Engineer: The target is a bacterial protein containing a limonene-1,2-epoxide hydrolase domain. Its site spans helices, a strand and loops, including the chain's C-terminal tail, and is rich in methionine and proline. The binder is a helical minibinder of 87 residues.

Target sequence: MTPLETVNAFIQALENRNVDAAVALVSDNCEYDNVPMGKVFGPEAISTMLKPMIEGCSEVAWPVHREAATGNYVFNERTDKFHMPFGWLEIPVTGVWEVIDGKITLWRDYFDMQTYLKQLPSA

Starting binder: MKSEKLKKLLEKAKELKKEFESLPPEERERLGPAVAVNMLALVLNGTEPEDLTEEDRKLIEKAKKDFNAAAEISIEIMENHIKRLES

Predicted starting complex, target first:
Amino acid sequence: MTPLETVNAFIQALENRNVDAAVALVSDNCEYDNVPMGKVFGPEAISTMLKPMIEGCSEVAWPVHREAATGNYVFNERTDKFHMPFGWLEIPVTGVWEVIDGKITLWRDYFDMQTYLKQLPSA
Amino acid sequence: MKSEKLKKLLEKAKELKKEFESLPPEERERLGPAVAVNMLALVLNGTEPEDLTEEDRKLIEKAKKDFNAAAEISIEIMENHIKRLES
């Protein structure tokens, strides 16, 4: 698979709410950088970060609006959508990815933390 | 059934809190926001909006402003909800 195909397969696994299938595509030392929320490394930590949201909601849709690849790097602009009991949570995200030997070695997501927080149930 | 779902989520929340607290202090400071987001996801996936009390919503607002407190706040919300279901 090309780097672009690898990243899109990872996203598809998350859309199927199958975190185990998704982290099978990451390298042992993959950096997952949720820029507003810090970094974790490797498939086990990435799985721990993803499961509460991805497998906890009833539907996951991460439409990719724009994407490009150059060498080992992939760039995409997407909306990460999660169907929660209170309704759809939708976060615009720009991602920077690196893929080496068919494994994701970097996943860096830029997004606005306030856009996430304002959609949660309020007092 | 709601009580059983919430108890499973509460156990996951306690496990996540324990893993977080086992980290070196520098890593705990760095990862506070990520832990807060995951803990709130456990609460919100376990609770319909109609079942969140005014107290729960105030606690959620507090967790949004203090990520270091979010784990304990999230556990409190879930424990209080289980008590209401079983009372």
């Amino acid at each position: 698979m090309t780097p672009l195909e690898t990243v899109n397969a990872f996203i598809q696994a998350l859309e199927n709410r199958n975190v185990d299938a998704a982290v099978a595509l990451v390298s042992d030392n993959c950096e997952y950088d949720n820029v507003p929320m810090g970094k974790v490394f490797g498939p086990e930590a990435i799985s721990t970060m993803l499961k509460p949201m991805i497998e906890g909601c009833s539907e996951v849709a991460w439409p990719v609006h724009r994407e490009a690849a150059t060498g080992n790097y992939v760039f995409n602009e997407r909306t990460d959508k999660f169907h929660m009991p209170f309704g759809w949570l939708e976060i615009p995200v720009t991602g920077v990815w690196e893929v080496i030997d068919g494994k994701i070695t970097l996943w860096r997501d830029y997004f606005d933390m306030q856009t996430y927080l304002k959609q949660l149930p309020s007092a | 059934m709601k009580s059983e779902k919430l108890k499973k989520l509460l156990e996951k929340a306690k496990e996540l809190k324990k893993e977080f607290e086992s980290l070196p202090p520098e890593e705990r400071e760095r990862l506070g926001p990520a832990v807060a987001v995951n803990m709130l996801a456990l609460v919100l996936n376990g609770t319909e909006p109609e079942d969140l009390t005014e107290e729960d919503r105030k606690l959620i607002e507090k967790a949004k402003k203090d990520f270091n407190a979010a784990a304990e706040i999230s556990i409190e919300i879930m424990e209080n909800h289980i008590k209401r279901l079983e009372s």

Analyst: Every structure and outcome here comes from computational prediction rather than measurement, so real binding may differ. Each round makes replacements in the working design, the best binder so far, and is compared with it.

Engineer: Binder L42, in helix 2, rests against target P52. What does L42M do?

Analyst: Predicted affinity is lower, so leucine stays. Methionine still meets P52, and binder V37 gains target M113, so the contacts don't explain the loss.

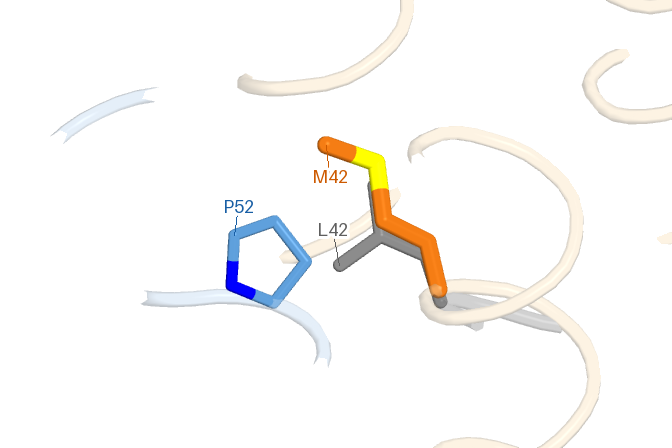
L42M beside target P52, with the old side chain gray, the new one orange and the target blue. These views use one predicted model apiece and draw its polar contacts as dashes; only those that persist from model to model count as bonds in the text.

Engineer: What about A34R/V37M/A41E/N45Y? On the target, A34 touches M37, V37 touches M37 and Y116, and A41 meets P52 and M53. N45 hydrogen-bonds to the target's P52 backbone and lies against G56, C57 and M84.

Analyst: Predicted affinity is much lower, and the binder cannot be placed reliably. Larger or charged side chains may not fit this close, mostly nonpolar face, but no single replacement can be blamed.

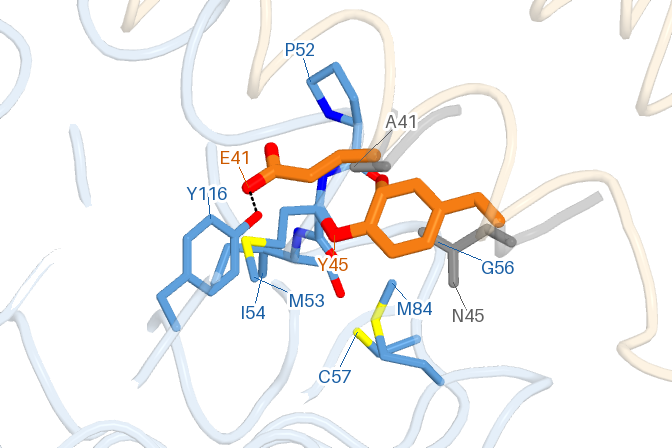
N45Y and A41E with target P52, M53, G56, C57 and M84.

Engineer: Binder P49 sits in a loop against target P85 and F86. How does P49G fare?

Analyst: It gives much lower predicted affinity and no dependable binding position. Glycine probably removes both a nonpolar contact and the stiffness that shapes the loop.

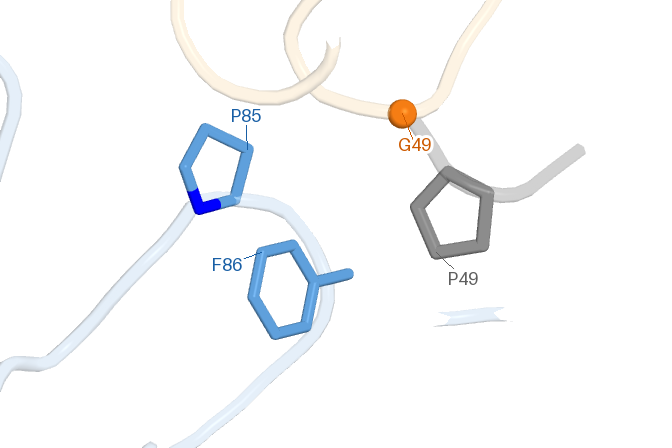
P49G with target P85 and F86.

Engineer: And F67A, in helix 4, where the ring touches target M113?

Analyst: Predicted affinity is much lower. Alanine makes no consistent target contact, presumably because it is too short to reach.

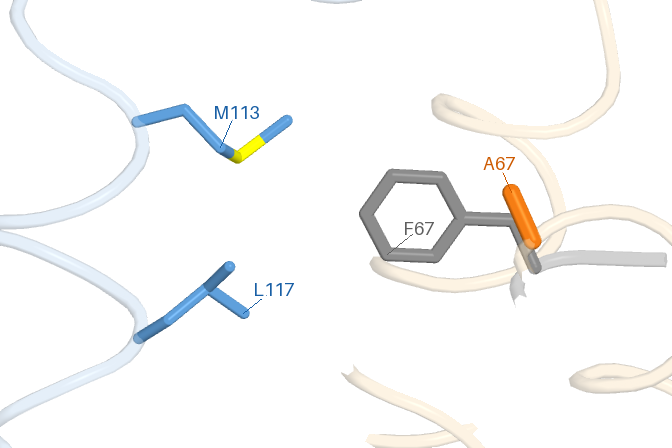
F67A with target M113 and L117.

Engineer: Consider L31R/N45Y/R57M/K64V. L31 touches target V40, while N45, R57 and K64 hydrogen-bond to the target backbone at P52, S122 and L117, respectively.

Analyst: With these, predicted affinity is much lower, and the start remains the working design. The complex is too uncertain to read contacts from. N45Y also appeared in the earlier group, but neither round isolates it.

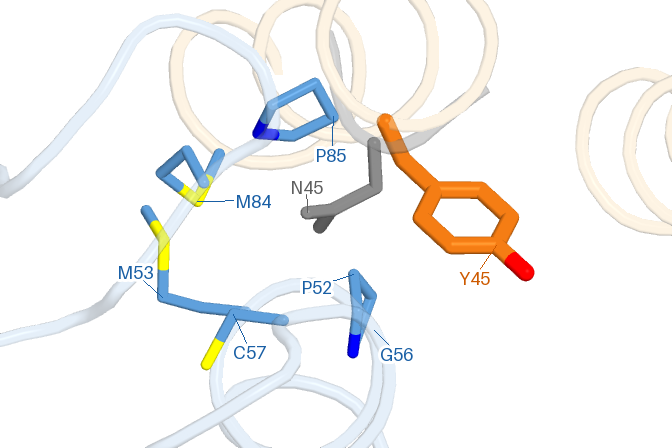
N45Y, with the variant laid onto the earlier design's pose, near target P52, G56, C57 and M84.

Engineer: What does R57L do alone? This helix 3 arginine lies along target S122 and A123, besides making that backbone bond.

Analyst: Predicted affinity is higher, and R57L enters the working design. Leucine gives up the hydrogen bond but touches target P121 as well as S122 and A123. Binder V37 also gains target M113, and binder F67 gains target L117. A compact nonpolar side chain seems to suit the tail's proline.

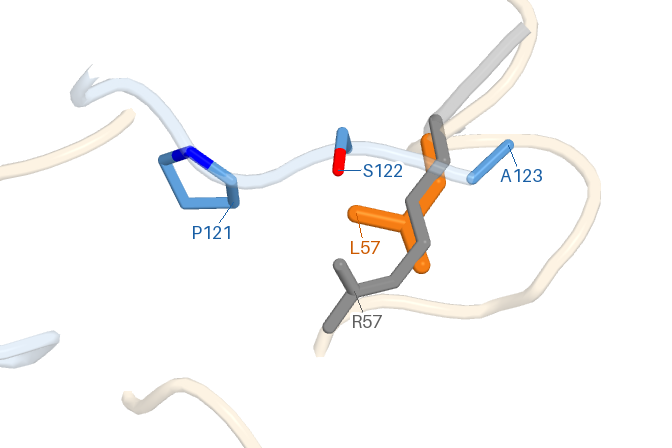
R57L with target P121, S122 and A123.

Engineer: With leucine against those tail residues, what follows from L57K?

Analyst: Lower predicted affinity, so leucine is kept. Lysine retains target S122 and A123 but loses P121, and binder F67 loses target L117. Like arginine, it may be too long and polar to settle against the proline.

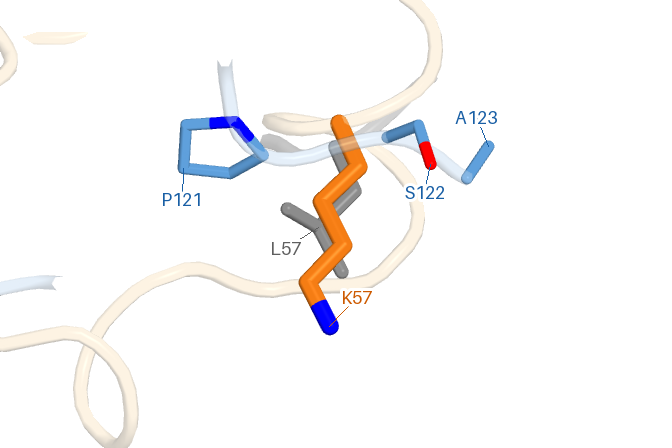
L57K with target P121, S122 and A123.

Engineer: A helical turn along, binder E61 now only grazes target P121, S122 and A123. What about E61D?

Analyst: Predicted affinity is higher, and E61D is carried forward. Aspartate rests on target S122 and hydrogen-bonds to the A123 backbone, while binder K64 gains a bond to the target's P121 backbone. The charge is unchanged, so the shorter reach probably fits the tail better.

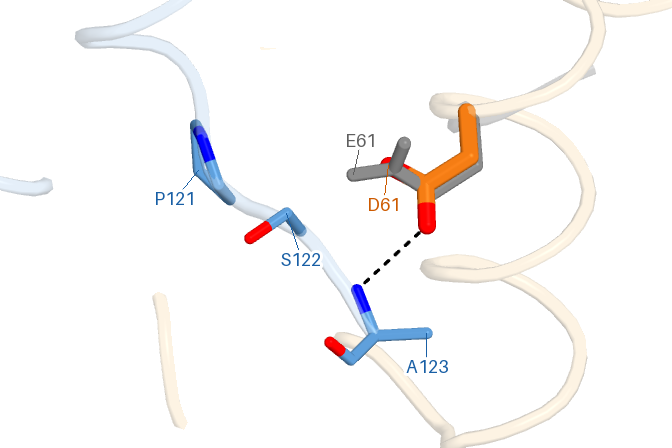
E61D with target P121, S122 and A123.

Engineer: Take A34G/E54V/I60L/K64R. A34 touches target M37, while E54 and I60 brush target A123 and P121, respectively. K64 lies on target L117 and L120 and bonds to the backbone of L120 and P121.

Analyst: This round's predicted affinity is much lower. G34 hardly reaches M37, V54 has no lasting contact, and L60 remains marginal. R64 bonds to the target backbone at L117 and P121 and touches S122. Binder N45 gains target M84, but binder P33 and N38 lose target M37 and M49, respectively. Looser packing along helix 2 may contribute, though the replacements cannot be separated.

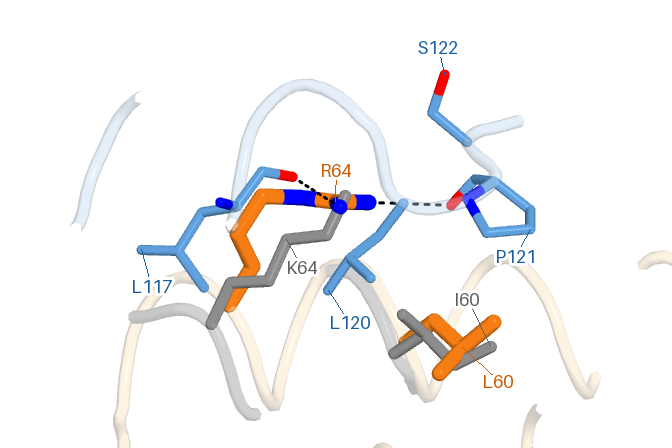
K64R and I60L with target L117, L120, P121 and S122.

Engineer: What about E48D, where the binder's loop glutamate just skims target P85?

Analyst: Predicted affinity is about the same, and E48 stays. Aspartate has no consistent contact, suggesting that this side chain contributes little.

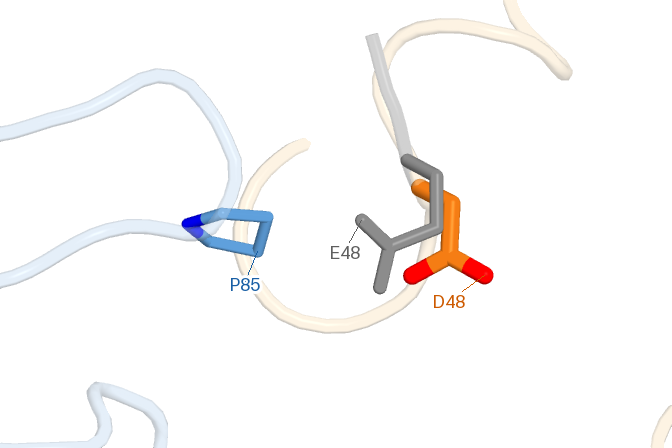
E48D near target P85.

Engineer: Binder F67 now rests on target M113 and L117. How does F67I compare?

Analyst: Its predicted affinity is lower. Isoleucine only grazes both residues. Taken with alanine, this suggests that being nonpolar is insufficient here without the ring's reach.

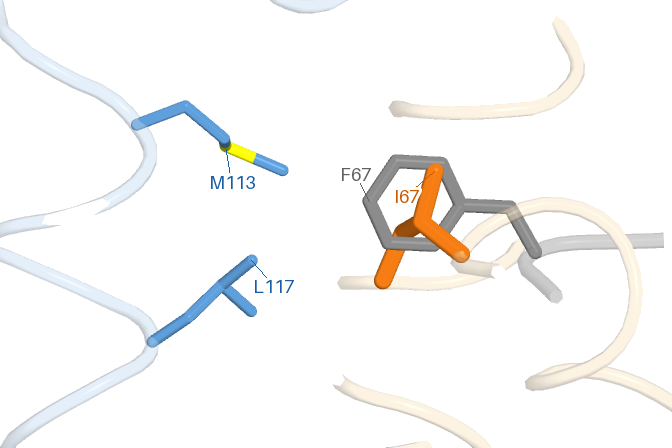
F67I with target M113 and L117.

Engineer: And L44Y? That helix 2 leucine sits against target F86, L120 and P121.

Analyst: Predicted affinity comes out lower. Tyrosine keeps those partners, but binder N45 loses target C57 and binder K64 loses target L117. The larger ring may nudge neighbouring contacts apart.

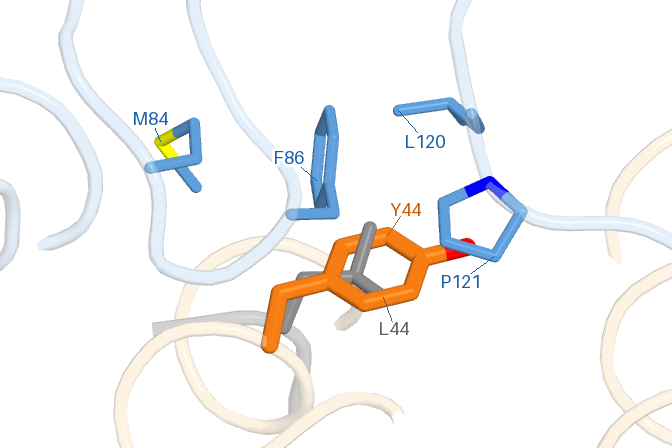
L44Y with target M84, F86, L120 and P121.

Engineer: Back at binder L57, against target P121, S122 and A123, what does L57F do?

Analyst: It makes predicted affinity much lower. Phenylalanine touches the same residues and binder L44 gains target M84, but binder L52 loses target P121. The ring may crowd the tail, which would make size as important as nonpolar character.

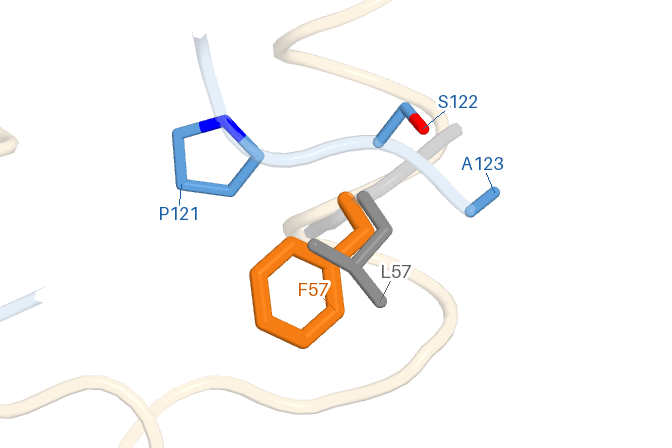
L57F with target P121, S122 and A123.

Engineer: Next is L16S/E19T/N45I/P49D. L16 and E19, in helix 1, brush target T48. N45 bonds to the target's P52 backbone and touches G56 and C57, while P49 meets target P85 and F86.

Analyst: Predicted affinity is much lower for the set. S16 and T19 have no lasting contact. I45 touches target G56 and M84 without the hydrogen bond, D49 keeps only target F86, and binder A41 loses target P52. Losing the bond and the proline plausibly matters, though their shares are unknown.

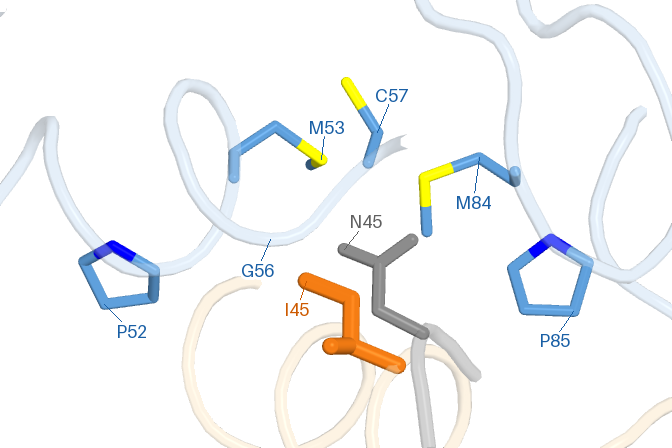
N45I with target P52, G56, C57 and M84.

Engineer: What about L9Y/V35N/G46A/N68P? L9 is in helix 1, V35 and G46 in helix 2, and N68 in helix 4. None consistently touches the target.

Analyst: Predicted affinity is higher, and all four join the working design. Y9 just reaches target G56, the others still make no regular contact, and binder N38 loses target M49, so the contacts offer little explanation. Alanine favors helices more than glycine does, and proline can suit a helix's start, so the fold may be steadier. No one replacement can take the credit.

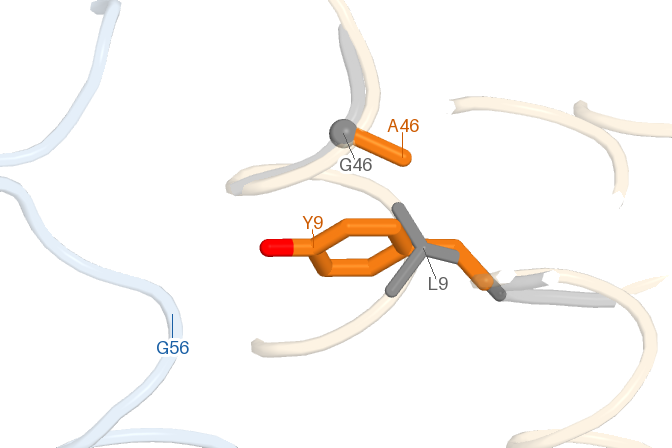
L9Y and G46A with target G56.

Engineer: How does L16I/E48D/L57H/F67N fare? L16 and E48 graze target T48 and P85, respectively. L57 lies along target P121 to A123, and F67 meets target M113 and L117.

Analyst: Much lower predicted affinity results, and the set is dropped. I16 and D48 remain marginal, H57 loses target P121, and N67 has no dependable contact. Binder Y9 gains a bond to the target's G56 backbone, but binder K64 loses its bonds to target L120 and P121. Polar side chains at 57 and 67 are plausible causes, though neither is isolated here.

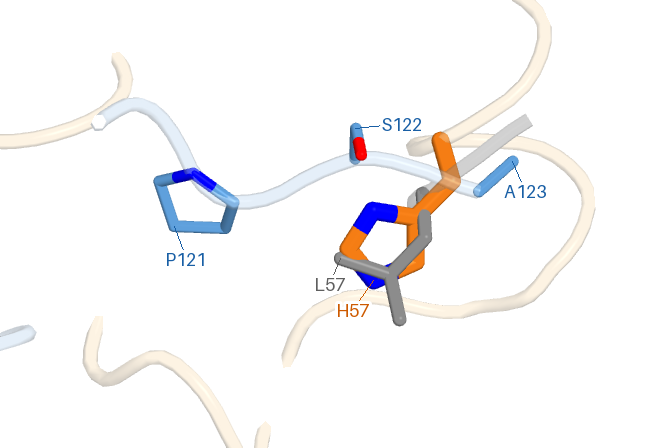
L57H with target P121, S122 and A123.

Engineer: And L23M, at a binder loop position with no regular target contact?

Analyst: Predicted affinity is essentially unchanged, so leucine stays. Methionine doesn't engage the target either, which probably explains the indifference.

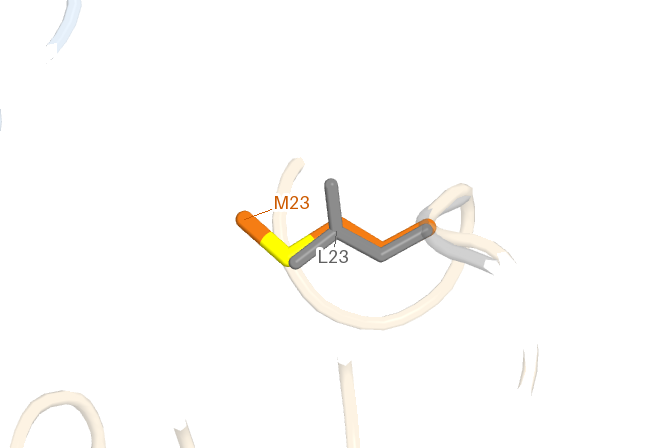
L23M, with no target residue close enough to be drawn.

Engineer: Which design is best overall?

Analyst: The one carrying L9Y/V35N/G46A/R57L/E61D/N68P. Its predicted affinity is much higher than the start's, and its interface is modelled with confidence.

Final binder: MKSEKLKKYLEKAKELKKEFESLPPEERERLGPANAVNMLALVLNATEPEDLTEEDLKLIDKAKKDFPAAAEISIEIMENHIKRLES

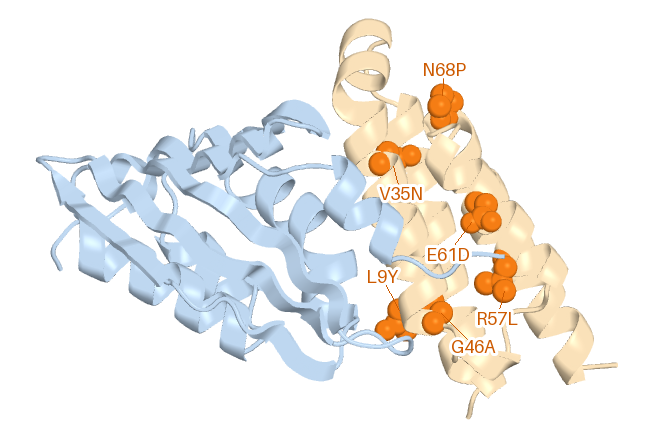
The final complex, with the target pale blue, the binder pale orange and side chains that differ from the start as orange spheres.

Engineer: So what does this target want from a binder?

Analyst: The predictions favor a largely nonpolar helix 2 face, with binder L31, A34, V37, A41, L42 and L44 covering target V40, M37, P52, M53, F86 and their neighbours. Around it, binder R30, N38 and N45 hydrogen-bond to the target backbone at K39, M49 and P52, respectively. The case for small residues at binder 34 and 41 and asparagine at 45 rests on contacts and grouped replacements only.

Single replacements give firmer support for leucine at binder 42 and 44, proline at 49 against target P85 and F86, and phenylalanine at 67 against target M113 and L117. Along the target's tail, the predictions favor a medium-sized aliphatic side chain at binder 57 and the short aspartate at 61, with binder K64 bonding to the backbone nearby.

They disfavor long charged side chains at binder 57, aromatic bulk at 44 or 57, glycine at 49 and smaller side chains at 67. Positions with little target contact also deserve attention, since one group of replacements there gives higher predicted affinity.